The target is a bacterial transcriptional regulator of the XRE family. The site for our nanobody is a patch of helices and loops where hydrophobic side chains lie among charged ones.

Target sequence: MKKTIPGWDDTRITSSSGNIFVDLGFDEAEAQIMAMRVELMVSIEKHIAAQGWTQAEAAKRLGITQPRVSKLKKGAWDEFSVDMLLTLAARAGLHPELRLAA

Starting nanobody: QWQLVESGGGLVQAGGSLRLSCTASGRTDGYFGMGWYRQTAGNEREWVAFILYDGRTNYADSVKGRFTISRDNAKNTVYLQMNSLKPEDTAVYYCARLVLSLARGGLFAYWGQGTPVTVSS

Predicted structure:
Amino acid sequence: MKKTIPGWDDTRITSSSGNIFVDLGFDEAEAQIMAMRVELMVSIEKHIAAQGWTQAEAAKRLGITQPRVSKLKKGAWDEFSVDMLLTLAARAGLHPELRLAA
Amino acid sequence: QWQLVESGGGLVQAGGSLRLSCTASGRTDGYFGMGWYRQTAGNEREWVAFILYDGRTNYADSVKGRFTISRDNAKNTVYLQMNSLKPEDTAVYYCARLVLSLARGGLFAYWGQGTPVTVSS
């Protein structure tokens, strides 16, 4: 993707540790939680889009207010805990599963 | 719209200091933080220092104790104070803004044009 603004070029961040949040200075436990929060938010937004829900429909399905849906869609990731996001995913019908590696 | 403007690079003797600046304009949904990457010839960009949305800072091991990142919210500017510079610090330094883009499915860095830093022996 090319930009017309001088000095602007975007790219997905490549992680040498396999978790970008470790590279950004979160400890390993916190980094795992951050990565999970991002993954959950992305999955919920993809599902909302795939279902064609309006913000009002999404709010009803997720059991939260329309302003709250707006914050979710804008990527206000620091306002949503893992517990909240798992609840929203379940209400949306995504059937979240937790796996522990090793 | 928004953009990043970098300055402060140059040539400096080993042991010297430089201060890099990066001014961002505009607002971005999903803001996560700002920081600096660097790139030497023939290598991929590596992170150097970040200041996160909540003010936490972190540094690559190779620069801890020598570099300090700071933020001036009134000027929308992030600074990298680089002290005790070594020839190994020679690189092009890129300012980066970190943004969580749900539409793009993840965390992305938006880059400036880069400012070269050369540390001579």

Every structure here comes from a model, and every effect on binding is computed from those structures rather than measured. Residues are numbered sequentially along each chain, not by an antibody scheme. Each trial mutates the parent, meaning the best nanobody so far.

At the outset, the nanobody's CDR1 loop meets target Lys74 and Trp77, CDR2 covers target Leu24, Phe26 and Glu30, and CDR3 stretches from the helix bearing target Val38 to the loop around target Thr11.

Trial 1 is F108N+Y110L in CDR3, where Phe108 rests on target Thr11 and Arg12, and Tyr110 on target Trp8. The pair is predicted to be tolerated, without gain, so the parent stays. Neither new residue keeps a steady contact, but the nanobody shifts and its Asp29 gains a salt bridge to target Lys71, which may offset the loss.

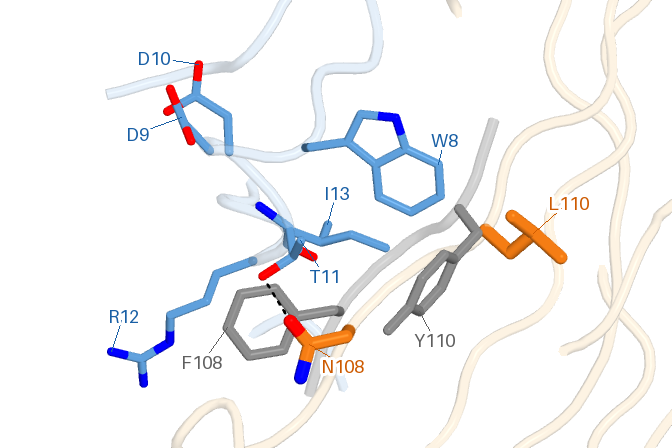
F108N+Y110L beside target Trp8, Thr11 and Arg12, with old side chains in gray, new ones in orange and target residues in blue. Dashes in these pictures mark polar contacts in a single prediction; some don't hold up in repeat predictions, and the text doesn't count them.

Trial 2, F50M+G105E, changes CDR2's Phe50, which touches target Leu24, and CDR3's Gly105, whose backbone hydrogen-bonds to target Arg12. Predicted binding is about the same, and the parent is kept. Both contacts survive, and Glu105 adds a salt bridge to target Lys46. That bridge may only just repay the cost of pulling water off its charges.

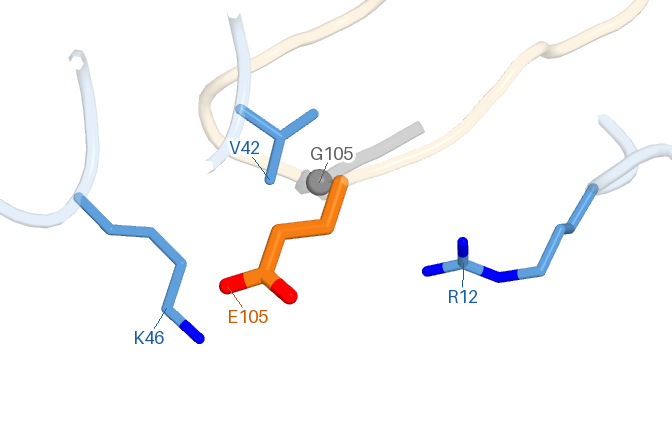
G105E with target Arg12, Val42 and Lys46.

In trial 3, Y53I+A109F, CDR2's Tyr53 starts against target Trp77 and Asp78, while CDR3's Ala109 touches target Ile13 and shares a backbone hydrogen bond with target Thr11. Predicted binding is stronger, and this becomes the parent. Ile53 stays on target Trp77. In a shifted pose, Phe109 bonds to the backbone of target Thr14 and leans on target Ile20, so its ring may be reaching a hydrophobic surface that alanine cannot.

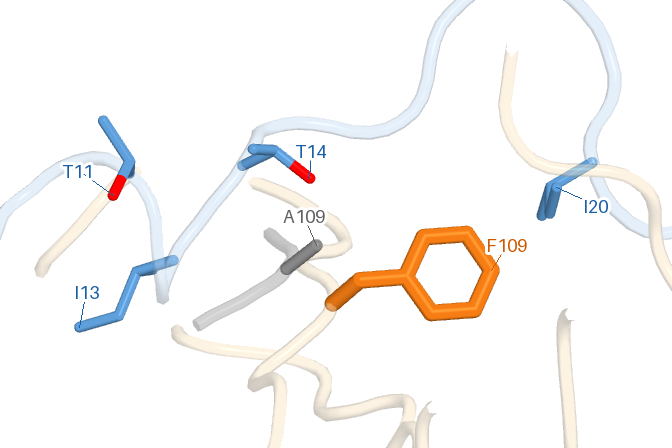
A109F with target Thr11, Ile13, Thr14 and Ile20.

Trial 4 makes R104P+G105L in CDR3, where Arg104 lies against target Ile13 and Gly105 grazes target Val42. The variant ranks worse and is dropped. Leu105 settles onto target Val42, but Pro104 has no lasting contact, and the pose moves, taking the binder's Trp2 off target Ile13. Adding proline while removing glycine may restrict the loop too much.

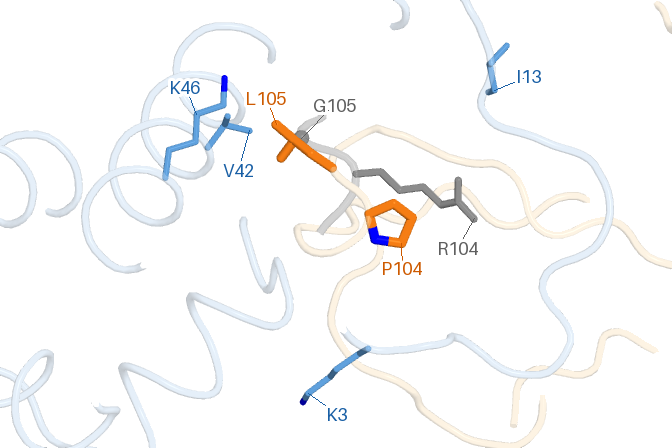
R104P+G105L with target Ile13, Val42 and Lys46.

Trial 5 is T57I+L102P. Thr57 in CDR2 has no steady partner, while Leu102 in CDR3 touches target Met41, Val42, Glu45 and Lys73. The pair is predicted to boost binding and is carried forward. Ile57 still makes no steady contact, and Pro102 sits against target Glu45, Lys73 and Gly75. Proline may hold the loop in a suitable bend, though an indirect effect of Ile57 is also possible.

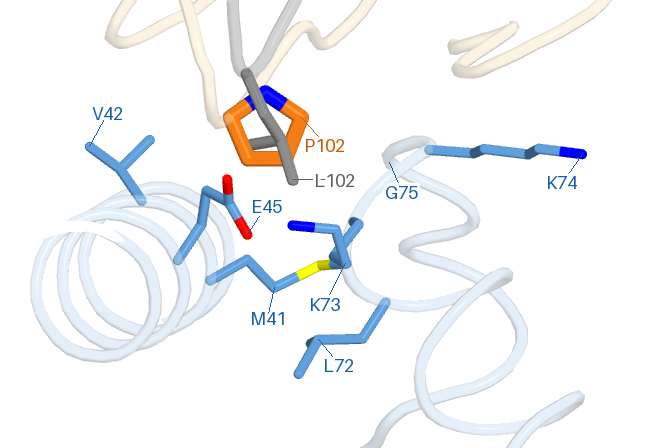
L102P with target Met41, Glu45, Lys73 and Gly75.

Trial 6, L98N+L100V, alters two CDR3 leucines: Leu98 has no regular contact, and Leu100 nestles against target Met41, Gly75 and Trp77. Predicted binding is far weaker, so both leucines stay. Val100 trades target Met41 for Val38, and Asn98 only brushes target Ile20. Valine may fill this hydrophobic patch less well, or the polar asparagine may unsettle the base of the loop.

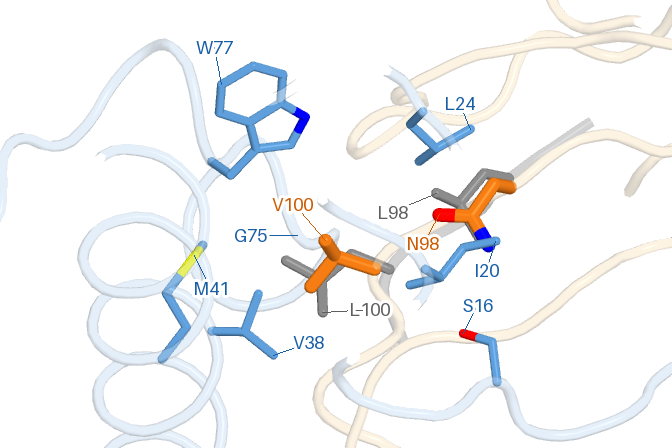
L98N+L100V with target Ile20, Val38, Met41 and Trp77.

Trial 7 brings N58I+P102V. CDR2's Asn58 hydrogen-bonds to the backbone of target Leu24, and Pro102 touches target Glu45, Lys73 and Gly75. The change is predicted to diminish binding and is set aside. Ile58 touches target Phe26, but its side chain cannot hydrogen-bond, and Val102 keeps only target Glu45. Either loss could be responsible.

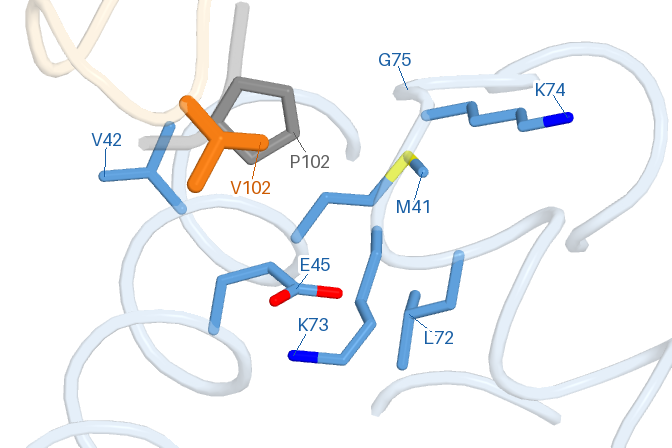
P102V with target Glu45, Lys73 and Gly75.

In trial 8, I53Y+F108Y, the outgoing Ile53 touches target Trp77 and Asp78, and Phe108 touches target Ile5 and Ser15. The variant ranks about level with the parent, which remains. Tyr53 lies on target Met34 and Trp77, and Tyr108 along target Ile13 through Ser15, apparently swapping one set of contacts for a comparable one.

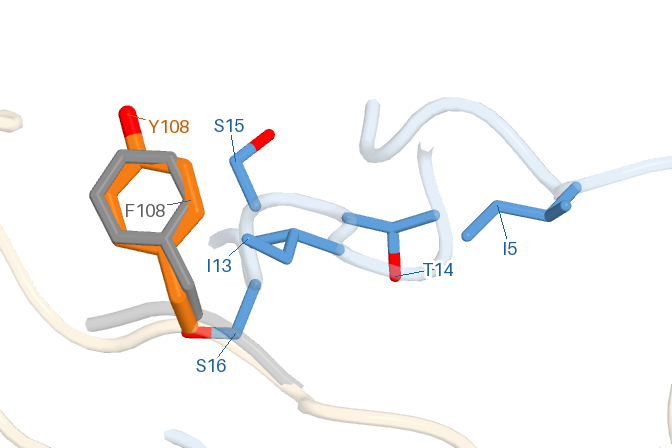
F108Y with target Ile5, Ile13, Thr14 and Ser15.

Trial 9, I53Y+F109A, restores two starting residues. It replaces Ile53, beside target Trp77 and Asp78, and Phe109, which engages target Thr14, Ser16 and Ile20. Predicted binding is weaker, and the parent stands. Tyr53 keeps the same partners, but Ala109 slides back to target Thr11 and Ile13. Since I53Y is tolerated in trial 8, losing the Phe109 ring is the likelier cause.

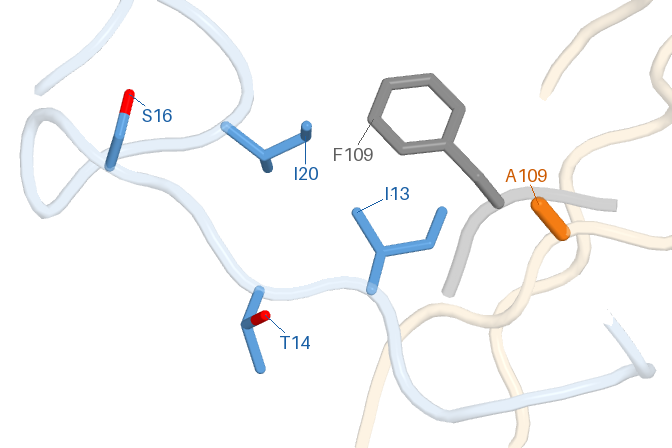
F109A with target Ile13, Thr14, Ser16 and Ile20.

Trial 10 is L52I+F108E. CDR2's Leu52 contacts target Phe26 and Met34, and Phe108 contacts target Ile5 and Ser15. The pair is predicted to be advantageous, giving a new parent. Ile52 retains only target Phe26, Glu108 has no steady partner, and the binder's framework Trp111 gains target Ile13. These contacts do not readily explain the improvement.

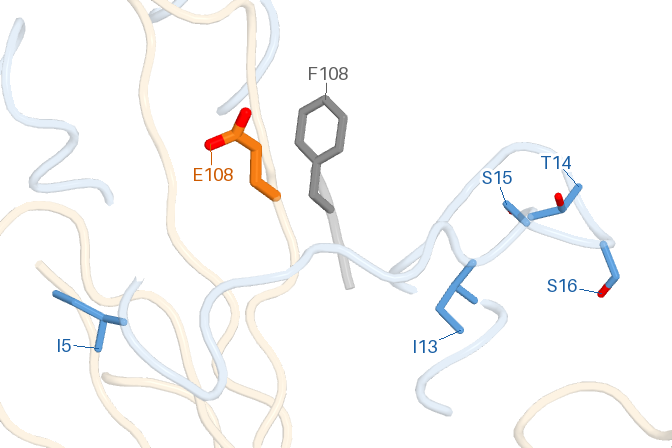
F108E with target Ile5, Ile13 and Ser15.

Trial 11, D54M+A103N, changes the rim, where CDR2's Asp54 skims target Trp77 and CDR3's Ala103 skims target Glu45. It ranks far worse and is discarded. Each new side chain presses more closely on its target neighbor, and the pose shifts. The added bulk may push the nanobody out of a better fit.

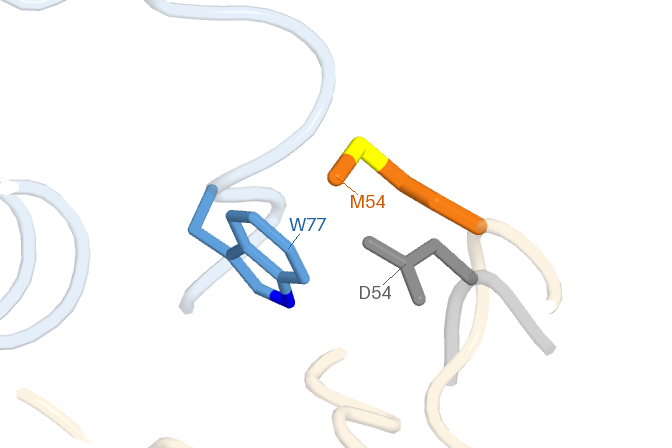
D54M with target Trp77.

Trial 12 makes R56M+N58F in CDR2. Arg56 lies on target Phe26 and forms a salt bridge with target Glu30, while Asn58 bonds to the backbone of target Leu24. The pair is predicted to be severely damaging and is not kept. The variant cannot be placed reliably, so its contacts are unknown, but removing both polar anchors is a plausible cause.

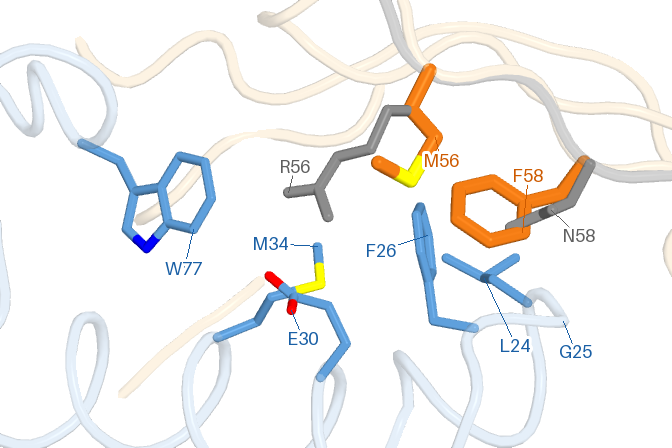
R56M+N58F laid onto the parent's pose, with target Leu24, Phe26 and Glu30.

In trial 13, D29Y+P102T, CDR1's Asp29 starts against target Lys74, and Pro102 against target Glu45, Lys73 and Gly75. Predicted binding is much weaker, leaving the parent in place. Tyr29 still meets the lysine, and Thr102 even hydrogen-bonds to the backbone of target Lys73. The cost may lie in losing proline's rigidity or a negative charge near the target's lysines.

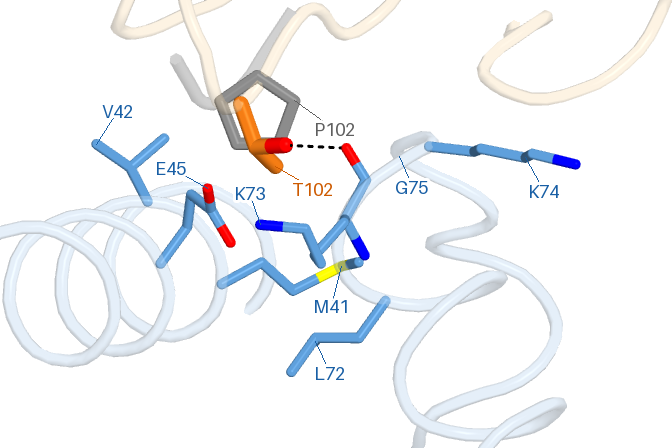
P102T with target Val42, Glu45, Lys73 and Gly75.

Trial 14 is F32P+F50W. CDR1's Phe32 sits among target Phe21, Met34 and Trp77, and Phe50 rests on target Leu24. The variant ranks far worse and is dropped. Trp50 keeps its partner, but Pro32 reaches only target Trp77, and the shifted binder loses its Asn58 hydrogen bond. Taking a ring out of that hydrophobic cluster probably hurts, though the bulkier tryptophan may contribute.

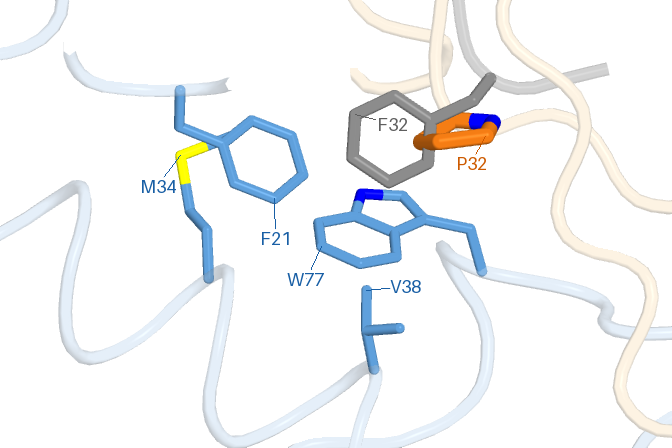
F32P with target Phe21, Met34 and Trp77.

Trial 15, R56M+L107F, replaces Arg56, the partner of target Phe26 and Glu30, and CDR3's Leu107, which touches target Phe21 and Val38. It is predicted to diminish binding sharply, so the parent stays. Phe107 adds target Ile20 in an altered pose, while Met56 keeps target Phe26 without the salt bridge. The missing charge is a likely factor, as is crowding by the new ring.

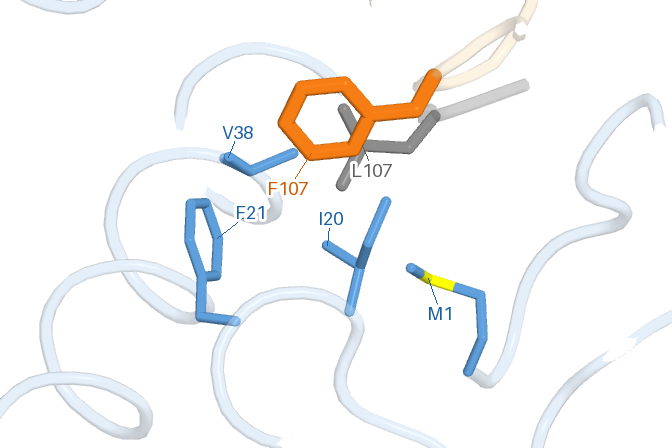
L107F with target Ile20, Phe21 and Val38.

Trial 16 makes N58S+G105L, where Asn58 bonds to the backbone of target Leu24 and Gly105 lightly touches target Val42. Predicted binding is weaker, and neither mutation is kept. Ser58 preserves the bond and Leu105 gains no real packing, while the binder's Arg56 moves from target Phe26 to Met34. The contacts offer no clear cause, although G105L also features in trial 4's decline.

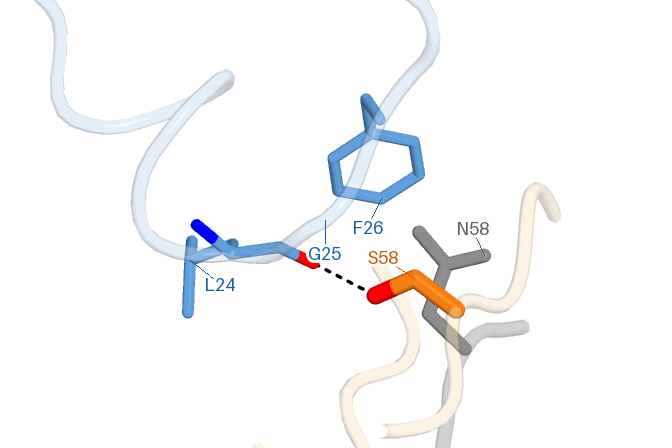
N58S with target Leu24, Gly25 and Phe26.

Trial 17, D29Y+G30Y, changes two CDR1 residues that hold target Lys74, Asp29 by packing and Gly30 by a hydrogen bond between backbones. The pair is predicted to be very damaging and is set aside. Tyr30 spreads over target Lys74 through Ala76, but the bond disappears and Tyr29 loses steady contact. Glycine's small size may be what lets the backbones meet.

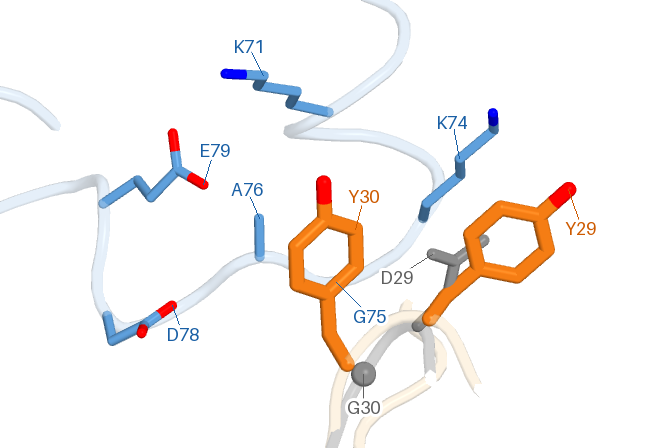
D29Y+G30Y with target Lys74, Gly75 and Ala76, the parent laid onto the new pose.

Trial 18 is D29A+F32R, replacing Asp29 at target Lys74 and Phe32 among target Phe21, Met34 and Trp77. It ranks far worse, and the parent holds. Ala29 still touches the lysine. Arg32 keeps target Trp77 and forms a salt bridge with target Asp78, but leaves the other two hydrophobic partners. The new charge pair seems a poor substitute for aromatic packing, though losing Asp29 may also matter.

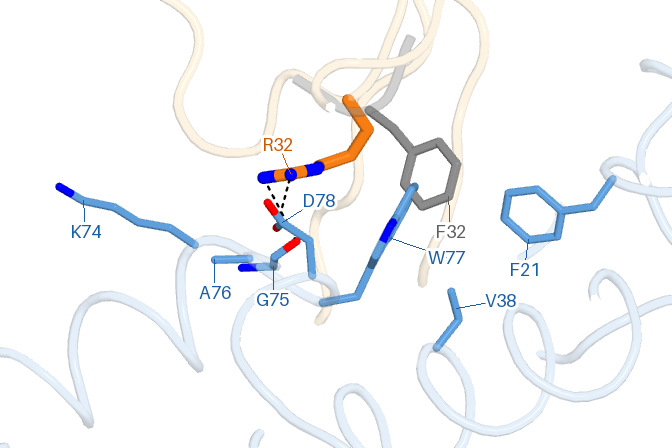
F32R with target Phe21, Gly75, Trp77 and Asp78.

In trial 19, R56T+G105A, Arg56 starts against target Phe26 and Glu30, and Gly105 just reaches target Val42. Predicted binding is weaker, so the parent is retained. The pose shifts, Ala105 has no steady contact, and Thr56 touches target Phe26 with no salt bridge. As with methionine at this position, the lost charge is a reasonable suspect.

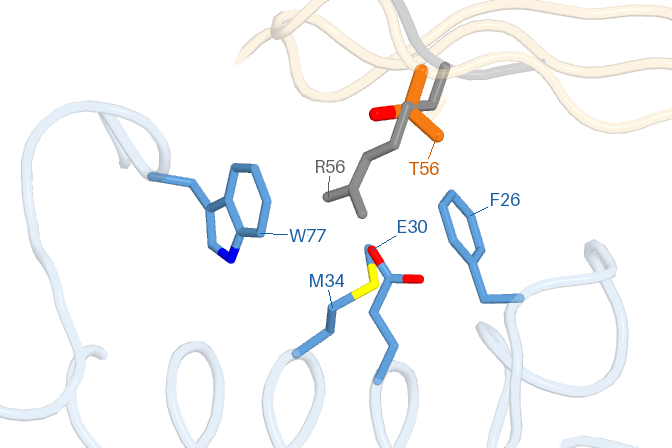
R56T with target Phe26 and Glu30.

The best design is the one from trial 10, carrying L52I+Y53I+T57I+L102P+F108E+A109F. Its predicted binding is far stronger than the starting nanobody's, with moderate confidence in the modelled interface.

Final sequence: QWQLVESGGGLVQAGGSLRLSCTASGRTDGYFGMGWYRQTAGNEREWVAFIIIDGRINYADSVKGRFTISRDNAKNTVYLQMNSLKPEDTAVYYCARLVLSPARGGLEFYWGQGTPVTVSS

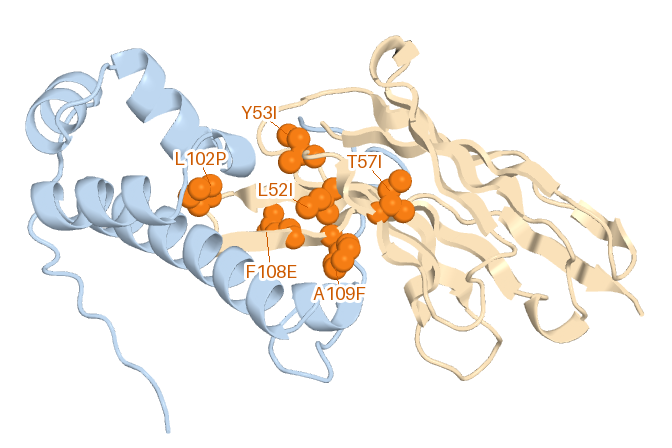
The final complex, with the target in pale blue, the binder in pale orange and side chains that differ from the start as orange spheres.

So what does this target want? Because the mutations come in pairs, single-position lessons are inferences, but the predictions favor a hydrophobic center. That means an aromatic Phe32 against target Phe21, Met34 and Trp77, with the binder's Leu100 and Leu107 around target Val38. They also favor a ring at binder position 109 to reach target Ile20, and proline at 102 beside target Lys73 and Gly75.

Around that center, the predictions favor polar anchors: a positive Arg56 for target Glu30, Asn58 for the backbone of target Leu24, and an acidic Asp29 with a small Gly30 at target Lys74. Binder position 108 accepts varied side chains. The changes to avoid are stripping those anchors, putting proline or a charge at binder position 32, and adding bulk at rim positions such as 30, 54 and 103, where extra contacts come with much weaker predicted binding.